The target is a peptidase A2 domain-containing protein from unclassified Candidatus Omnitrophota.

Target sequence: MAKSFTLKLPHLRENGPTCQIVLKPSDPAIEELRLEKKDVPTIRVSALIDTGASTTAISQKVIKKLRLVARGTTKVYTSNKDSEIRNEYDVALEFDTDAYIRILRVLDANLEDHSIDCLIGRDVLAHGTLIYNGPEKQITLSF

Starting minibinder sequence: MEKKRYKVKYLVNRPEDYDSTYFYPYTKYLDSESPEGAVEDVKNYYKDPIFGLDVEIISIEELN

The two are predicted to dock like this:
Amino acid sequence: MAKSFTLKLPHLRENGPTCQIVLKPSDPAIEELRLEKKDVPTIRVSALIDTGASTTAISQKVIKKLRLVARGTTKVYTSNKDSEIRNEYDVALEFDTDAYIRILRVLDANLEDHSIDCLIGRDVLAHGTLIYNGPEKQITLSF
Amino acid sequence: MEKKRYKVKYLVNRPEDYDSTYFYPYTKYLDSESPEGAVEDVKNYYKDPIFGLDVEIISIEELN
Repeated sequence: MAKSFTLKLPHLRENGPTCQIVLKPSDPAIEELRLEKKDVPTIRVSALIDTGASTTAISQKVIKKLRLVARGTTKVYTSNKDSEIRNEYDVALEFDTDAYIRILRVLDANLEDHSIDCLIGRDVLAHGTLIYNGPEKQITLSF
Repeated sequence: MEKKRYKVKYLVNRPEDYDSTYFYPYTKYLDSESPEGAVEDVKNYYKDPIFGLDVEIISIEELN
């Protein structure tokens, strides 16, 4: 049975397709925290669904609040054919519809718009169907 | 059936993640009849019909 949500977004064109999500350390990181008898941090944030992003990204605020440790690195190419090493982090991502990703490898991003703290990229969207209904000012995401 | 305790170090990746240059592995402790059984149990824990997870075993150690 597919997991799906539909959101009415009165400012869809101006703000883009946004949704609320819960971010946590990855499920195995949560298990490690519980074995150490530490609290499990969580955060609820606005995410922008971004078909232009190949990889999901989170803000530095999220990294700090969840006390995430870099789990890897990757090379990112700039527009000038230069590259840089970016840290990668593991999170769990929960949508309001019971869709839950136990581990999602994400990049950090400089998100200057304080209204969003996550860009949901094609790494997530490749598994689902996105309907952007401009006339009705709504979106549907199904997995 | 005799179960033993295993310490399994592993990575959890999606196929798109394989271009990463470094992964820091996770550790899971579990009881199983064999090291092959412990590996299968770790892999089954991360099976996800929607968000295709891949588990790479780094090491397995039998504990006393």

Every structure and every effect on binding described here comes from computation, not experiment.

## Step 1: Y22->W

After Y22->W, in the binder's second strand, how well does it bind? Probably about as well as before. Y22 makes a backbone hydrogen bond with the target's T73, whereas tryptophan rests against the target's R71, G72 and R105. The broader ring seems to trade one kind of contact for another, and the starting design remains the incumbent.

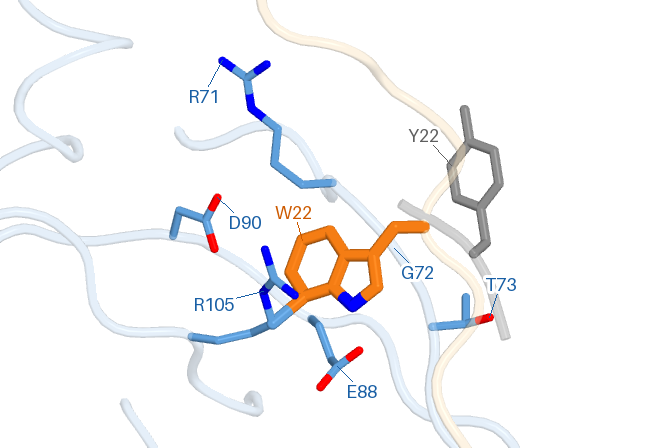
Y22->W near the target's R71, G72, T73 and R105, with the old side chain gray, the new one orange and target residues blue. Dashes in these pictures mark polar contacts in a single prediction; the description keeps to bonds found in a majority of the models.

## Step 2: F23->L

What's the verdict on F23->L, in the adjoining binder loop? Indifferent: no real change in predicted binding. Phenylalanine lies against the target's R105, while the smaller leucine only grazes that residue and R71. The ring's contact appears dispensable here, and F23 stays.

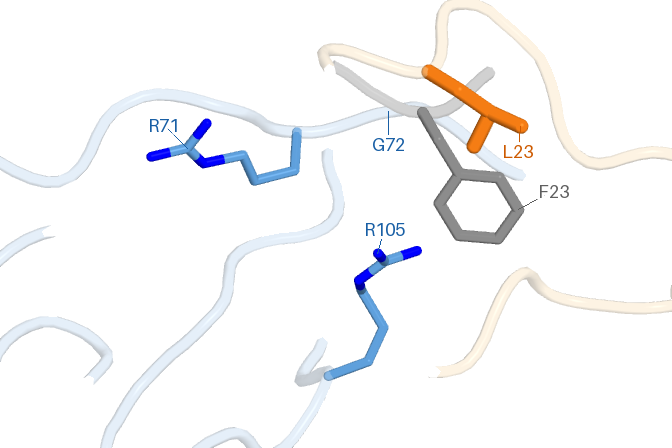
F23->L beside the target's R71, G72 and R105.

## Step 3: F23->K and Y26->W

Is binding preserved with F23->K and Y26->W together? No, it is predicted to fall, and the variant cannot be placed reliably on the target. In the incumbent, F23 meets the target's R105, and Y26, in the third strand, hydrogen-bonds to the target's S26 and D90 while touching P28, R71 and I103. Lysine brings positive charge toward an arginine, and tryptophan removes a hydroxyl and adds bulk. Either could be responsible, and neither is kept.

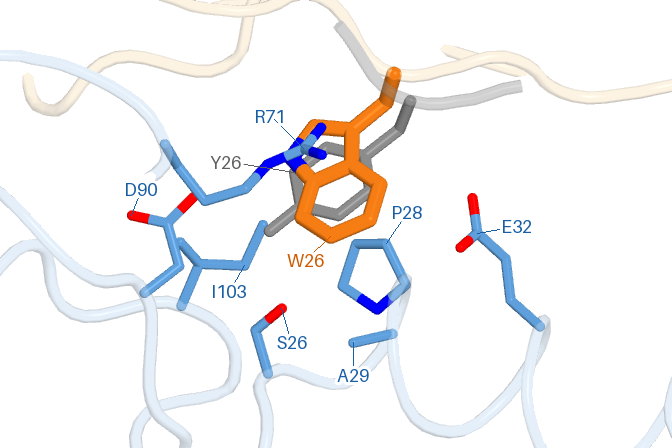
Y26->W among the target's S26, P28, R71, D90 and I103.

## Step 4: P25->N

Could you say whether P25->N, in the loop before the binder's third strand, is a favorable change? No, the prediction is unfavorable. Proline only brushes the target's R71, and the asparagine variant has no dependable docked arrangement. So faint a contact does not explain the loss, and the mutation is dropped.

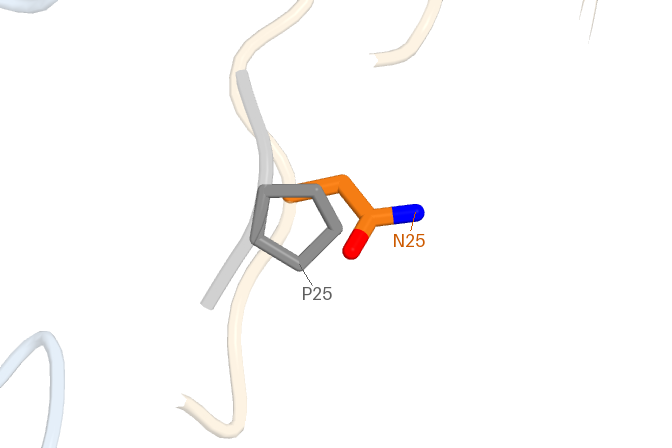
P25->N, with no target residue near enough to be drawn.

## Step 5: P25->G

With P25->G instead, how well does the binder hold? Probably about as well as the incumbent. Glycine's backbone hydrogen-bonds to the target's R71. The binder's F23 gains a backbone bond to R71 and Y24 loses one, while V12 gains one to the target's R105. Since flexible glycine is tolerated, lost proline rigidity alone is unlikely to explain the asparagine result. P25 stays.

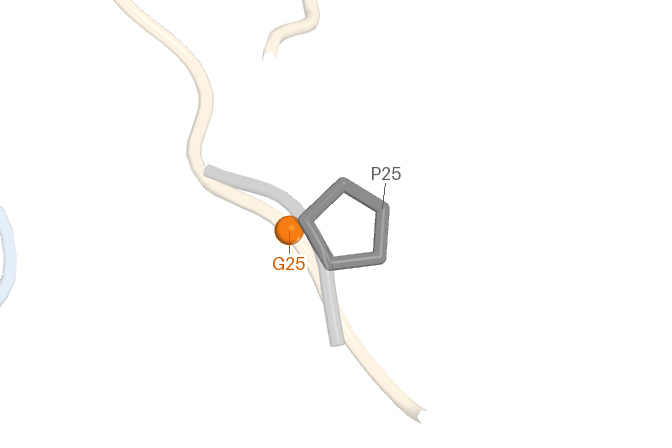
P25->G, with no target residue within drawing range.

## Step 6: V12->W

What's the verdict on V12->W, in the binder's first strand? Predicted binding hardly changes. Valine touches the target's I103. Tryptophan spreads across the target's D90, I103, L104 and R105, hydrogen-bonding to D90 and, through its backbone, to R105. There seems to be room for a large ring, but the added contact brings no advantage and the incumbent stands.

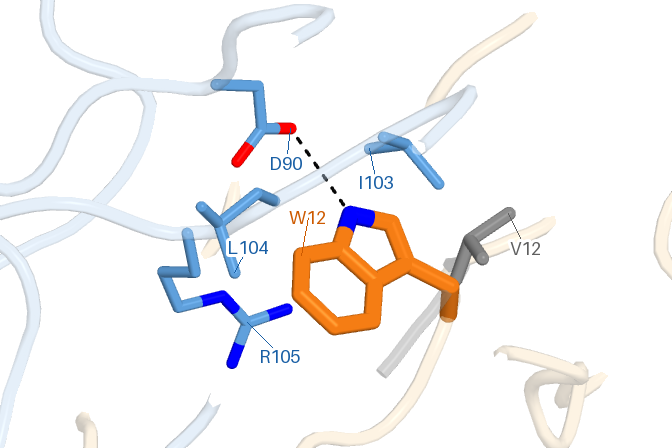
V12->W against the target's D90, I103, L104 and R105.

## Step 7: Y26->T

Does binding survive Y26->T intact? No, it is predicted to weaken, with no trustworthy placement on the target. Threonine keeps a hydroxyl but is probably too short to reach the target's S26 and D90, and it has no ring to cover P28, R71 and I103. This mutation comes alone, so it points directly to the value of the binder's Y26, which is retained.

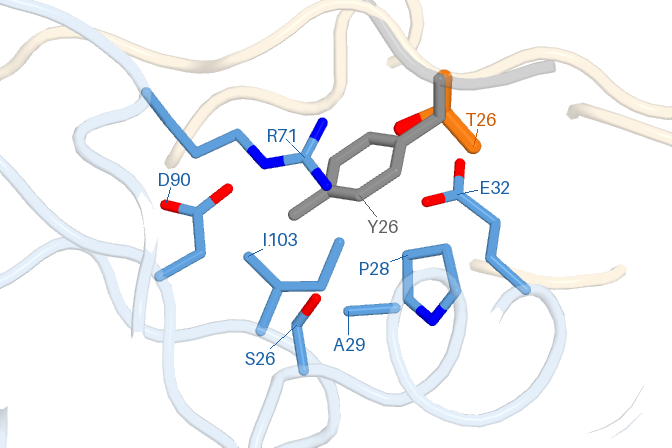
Y26->T, overlaid on the earlier design's pose, near the target's S26, P28, R71, D90 and I103.

## Step 8: F23->Y

Would you call F23->Y a favorable change? Yes, it is predicted to bind better. Tyrosine leans on the target's R105 just as phenylalanine does. Elsewhere, the binder's D19 gains a backbone hydrogen bond with the target's K75, and F51 meets the target's Y100. The added hydroxyl has no evident partner, so a subtle resettling of the interface may be the cause. This variant becomes the incumbent.

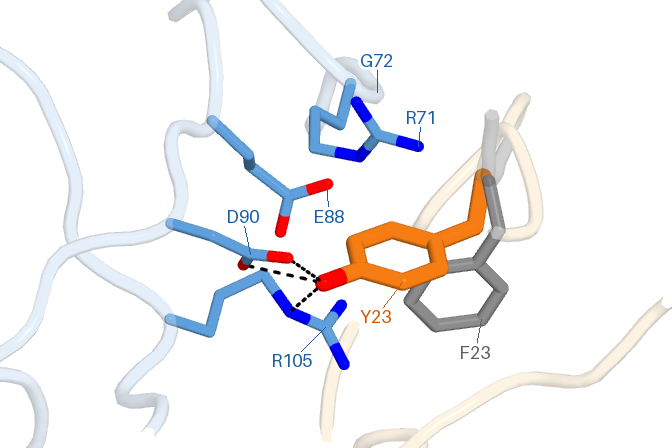
F23->Y with the target's R71, G72, E88, D90 and R105.

## Step 9: V12->I and Y45->R

After V12->I in the first strand and Y45->R in the helix, how well does the binder bind? Probably far better than before. V12 touches the target's I103, while I12 makes a backbone hydrogen bond to the target's R105. R45 keeps tyrosine's backbone bond to the target's R102.

The binder's S20 gains a hydrogen bond to the target's T74, though T21 loses one to T73. Binder Y22 takes up contact with R105 as P15 and Y23 leave it, and binder D17 approaches the target's similarly charged E88. These mixed changes do not readily explain so large a gain, and neither mutation can take sole credit. Both are carried forward.

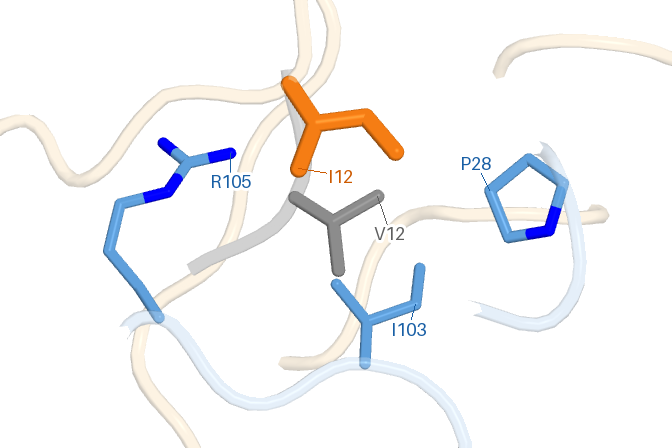
V12->I near the target's P28, I103 and R105.

## Step 10: T21->L and Y22->E

What's the verdict on T21->L with Y22->E, both in the second strand? Unfavorable: weaker predicted binding. L21 keeps the backbone bond with the target's T73 and adds contact with T74. E22 also bonds to the T73 backbone, but tyrosine's contact with the target's R105 is gone.

The binder settles differently, with its N13, D17 and S20 engaging R105 while D19 and S20 lose bonds to the target's K75 and T74. Losing the ring may contribute, but the mutations cannot be separated, and both are discarded.

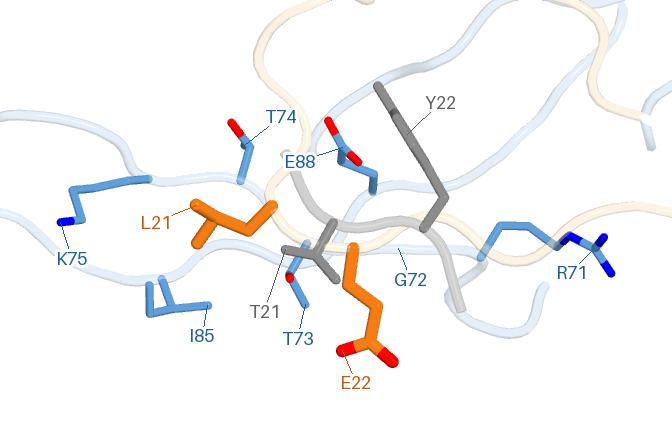
T21->L and Y22->E along the target's R71, G72, T73, T74 and K75.

## Step 11: L53->N

Is binding preserved with L53->N, in the loop after the binder's helix? No, it is predicted to drop sharply. Leucine sits against the target's I103, which asparagine scarcely reaches. A polar amide is a poor partner for a hydrocarbon side chain, so the likely cost is lost hydrophobic contact.

The binder's D19 and S20 also lose bonds to the target's K75 and T74. New links from binder D17 to the target's R105 and from binder K47 to the target's R102 do not compensate, and L53 stays.

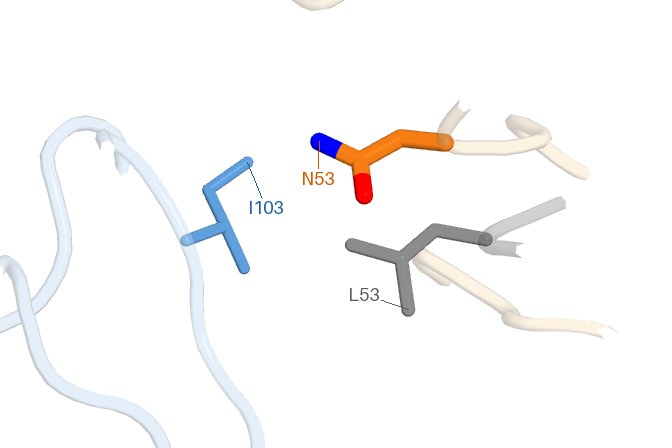
L53->N beside the target's I103.

## Step 12: Y23->E and Y26->N

Is the pairing of Y23->E and Y26->N a favorable one? No, the prediction is strongly unfavorable. Y23 shares a backbone bond with the target's R71 and lies along R71 and G72, which glutamate only skims. Y26 bonds to the target's S26 and D90 and covers P28, A29 and R71, whereas asparagine offers just a hydrogen bond to R71.

The binder moves, and its Y24, T27 and Y46 lose contacts with the target's V69, E32 and E31, respectively. The result fits the earlier losses on replacing Y26, though Y23->E may share the blame. Neither is kept.

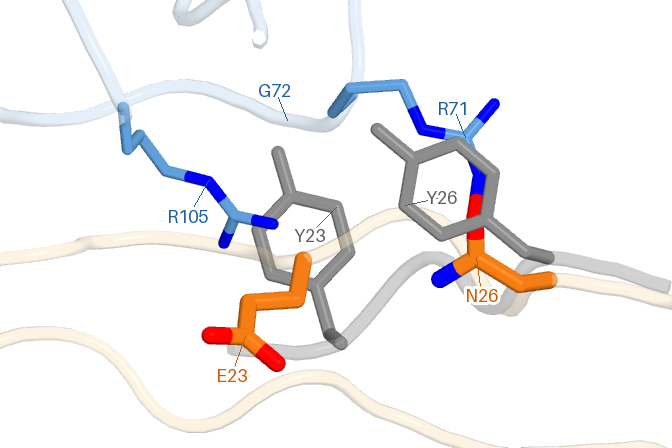
Y23->E and Y26->N near the target's R71, G72 and R105, with the old binder overlaid on the new pose.

## Step 13: N13->V

After N13->V, in the first strand, how well does the binder bind? Probably better than before. Both side chains make only glancing contact with the target's R105. The difference appears next door, where the binder's R14 now forms a salt bridge with the target's E88 and lies against R105 despite their like charges. Valine suits strands and may help position that neighbor. This variant is the new incumbent.

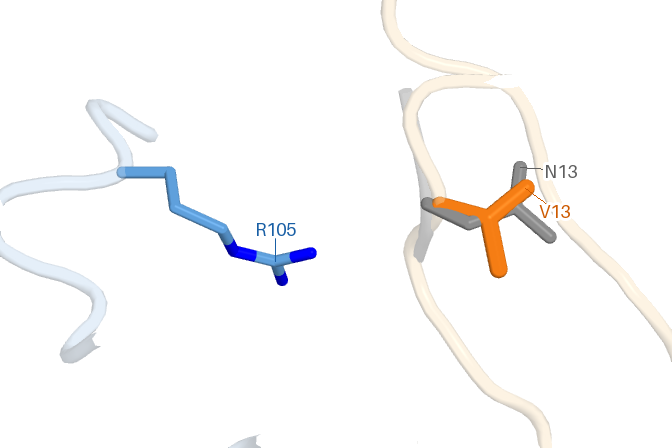
N13->V near the target's R105.

## Step 14: R14->W

What's the verdict on R14->W, in the loop after the first strand? Predicted binding is much weaker. Tryptophan keeps contact with the target's R105 and removes the like-charge pairing, but cannot form the salt bridge to the target's E88. The binder's D19 also loses the target's Y77, and F51 loses the target's L104. The salt bridge appears to be worth more than the repulsion costs, so R14 stays.

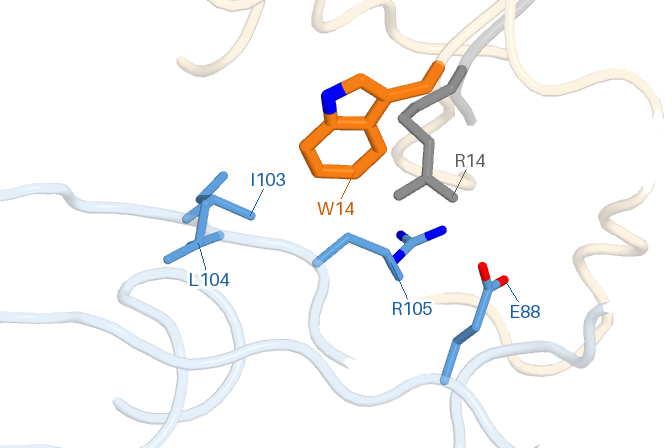
R14->W with the target's E88, I103, L104 and R105.

## Step 15: Y22->H

Is binding preserved in the Y22->H variant? Yes, by prediction it is essentially preserved. Histidine hydrogen-bonds to the target's R105 where tyrosine rests against it. The binder's S20 switches from the target's T74 to the T73 backbone, D19 loses its backbone bond with the target's K75, and R14 moves away from R105. Those bonds to T74 and K75 therefore seem dispensable here. The incumbent keeps Y22.

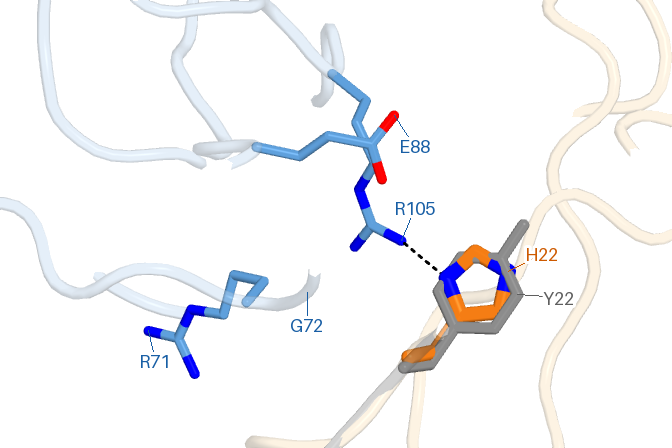
Y22->H near the target's R71, G72, E88 and R105.

## Step 16: T21->D and Y29->V

Would you expect T21->D in the second strand and Y29->V in the third to be favorable? The prediction is neutral. D21 keeps the backbone bond with the target's T73, and V29 touches the target's L35 as tyrosine does, although binder Y24 loses a backbone bond to the target's R71. Backbone pairing and a modest hydrophobic contact can plausibly be supplied by several side chains. The incumbent is unchanged.

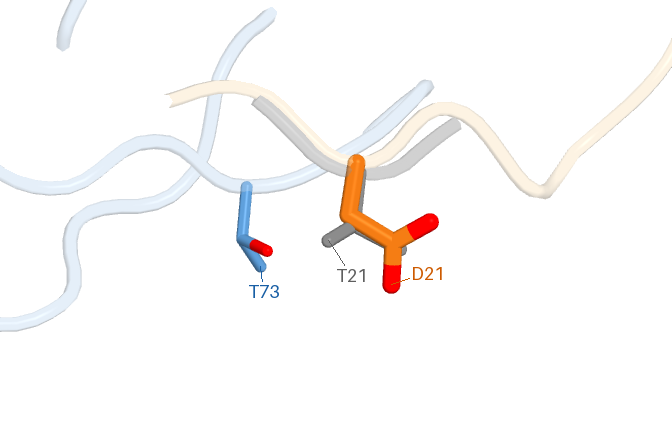
T21->D beside the target's T73.

## What the target wants

The best design is the one from step 13, carrying V12->I, N13->V, F23->Y and Y45->R. Its modelled interface is confident, and it is predicted to bind far better than the starting design.

Final sequence: MEKKRYKVKYLIVRPEDYDSTYYYPYTKYLDSESPEGAVEDVKNRYKDPIFGLDVEIISIEELN

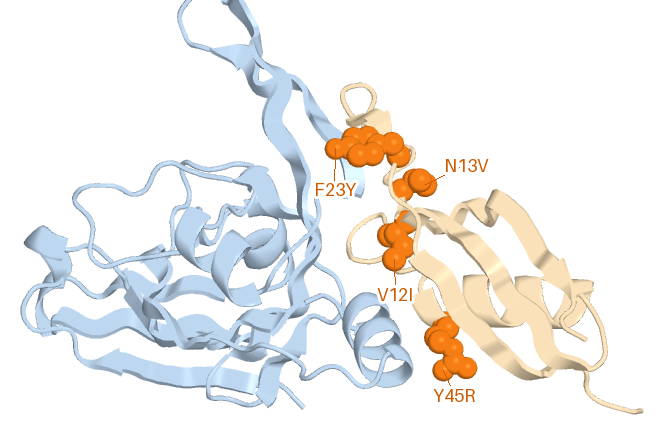
The whole final complex, with the target pale blue, the binder pale orange and side chains that differ from the start as orange spheres.

The predictions favor a binder whose backbone, from D19 to P25, bonds along the target's strand from R71 to K75. Binder position 22 accepts tyrosine, tryptophan or histidine, and position 23 does best with tyrosine. Binder Y26 is more demanding, with its ring against the target's P28 and R71 and hydrogen bonds to S26 and D90.

They also favor hydrophobic cover for the target's I103, supplied by the binder's I12, Y46 and L53, with F51 alongside on the target's I101, L104 and H127. Binder R14 supplies positive charge for the target's E88, apparently helped by V13, while binder K28 pairs with the target's E31. I12 and R45 are favored as a pair.

The changes to avoid, by these predictions, are shortening Y26, replacing R14 with a neutral ring, putting asparagine at 25 or 53, and combining L21 with E22. Extra contact alone, as with tryptophan at 12, is no assurance of stronger predicted binding.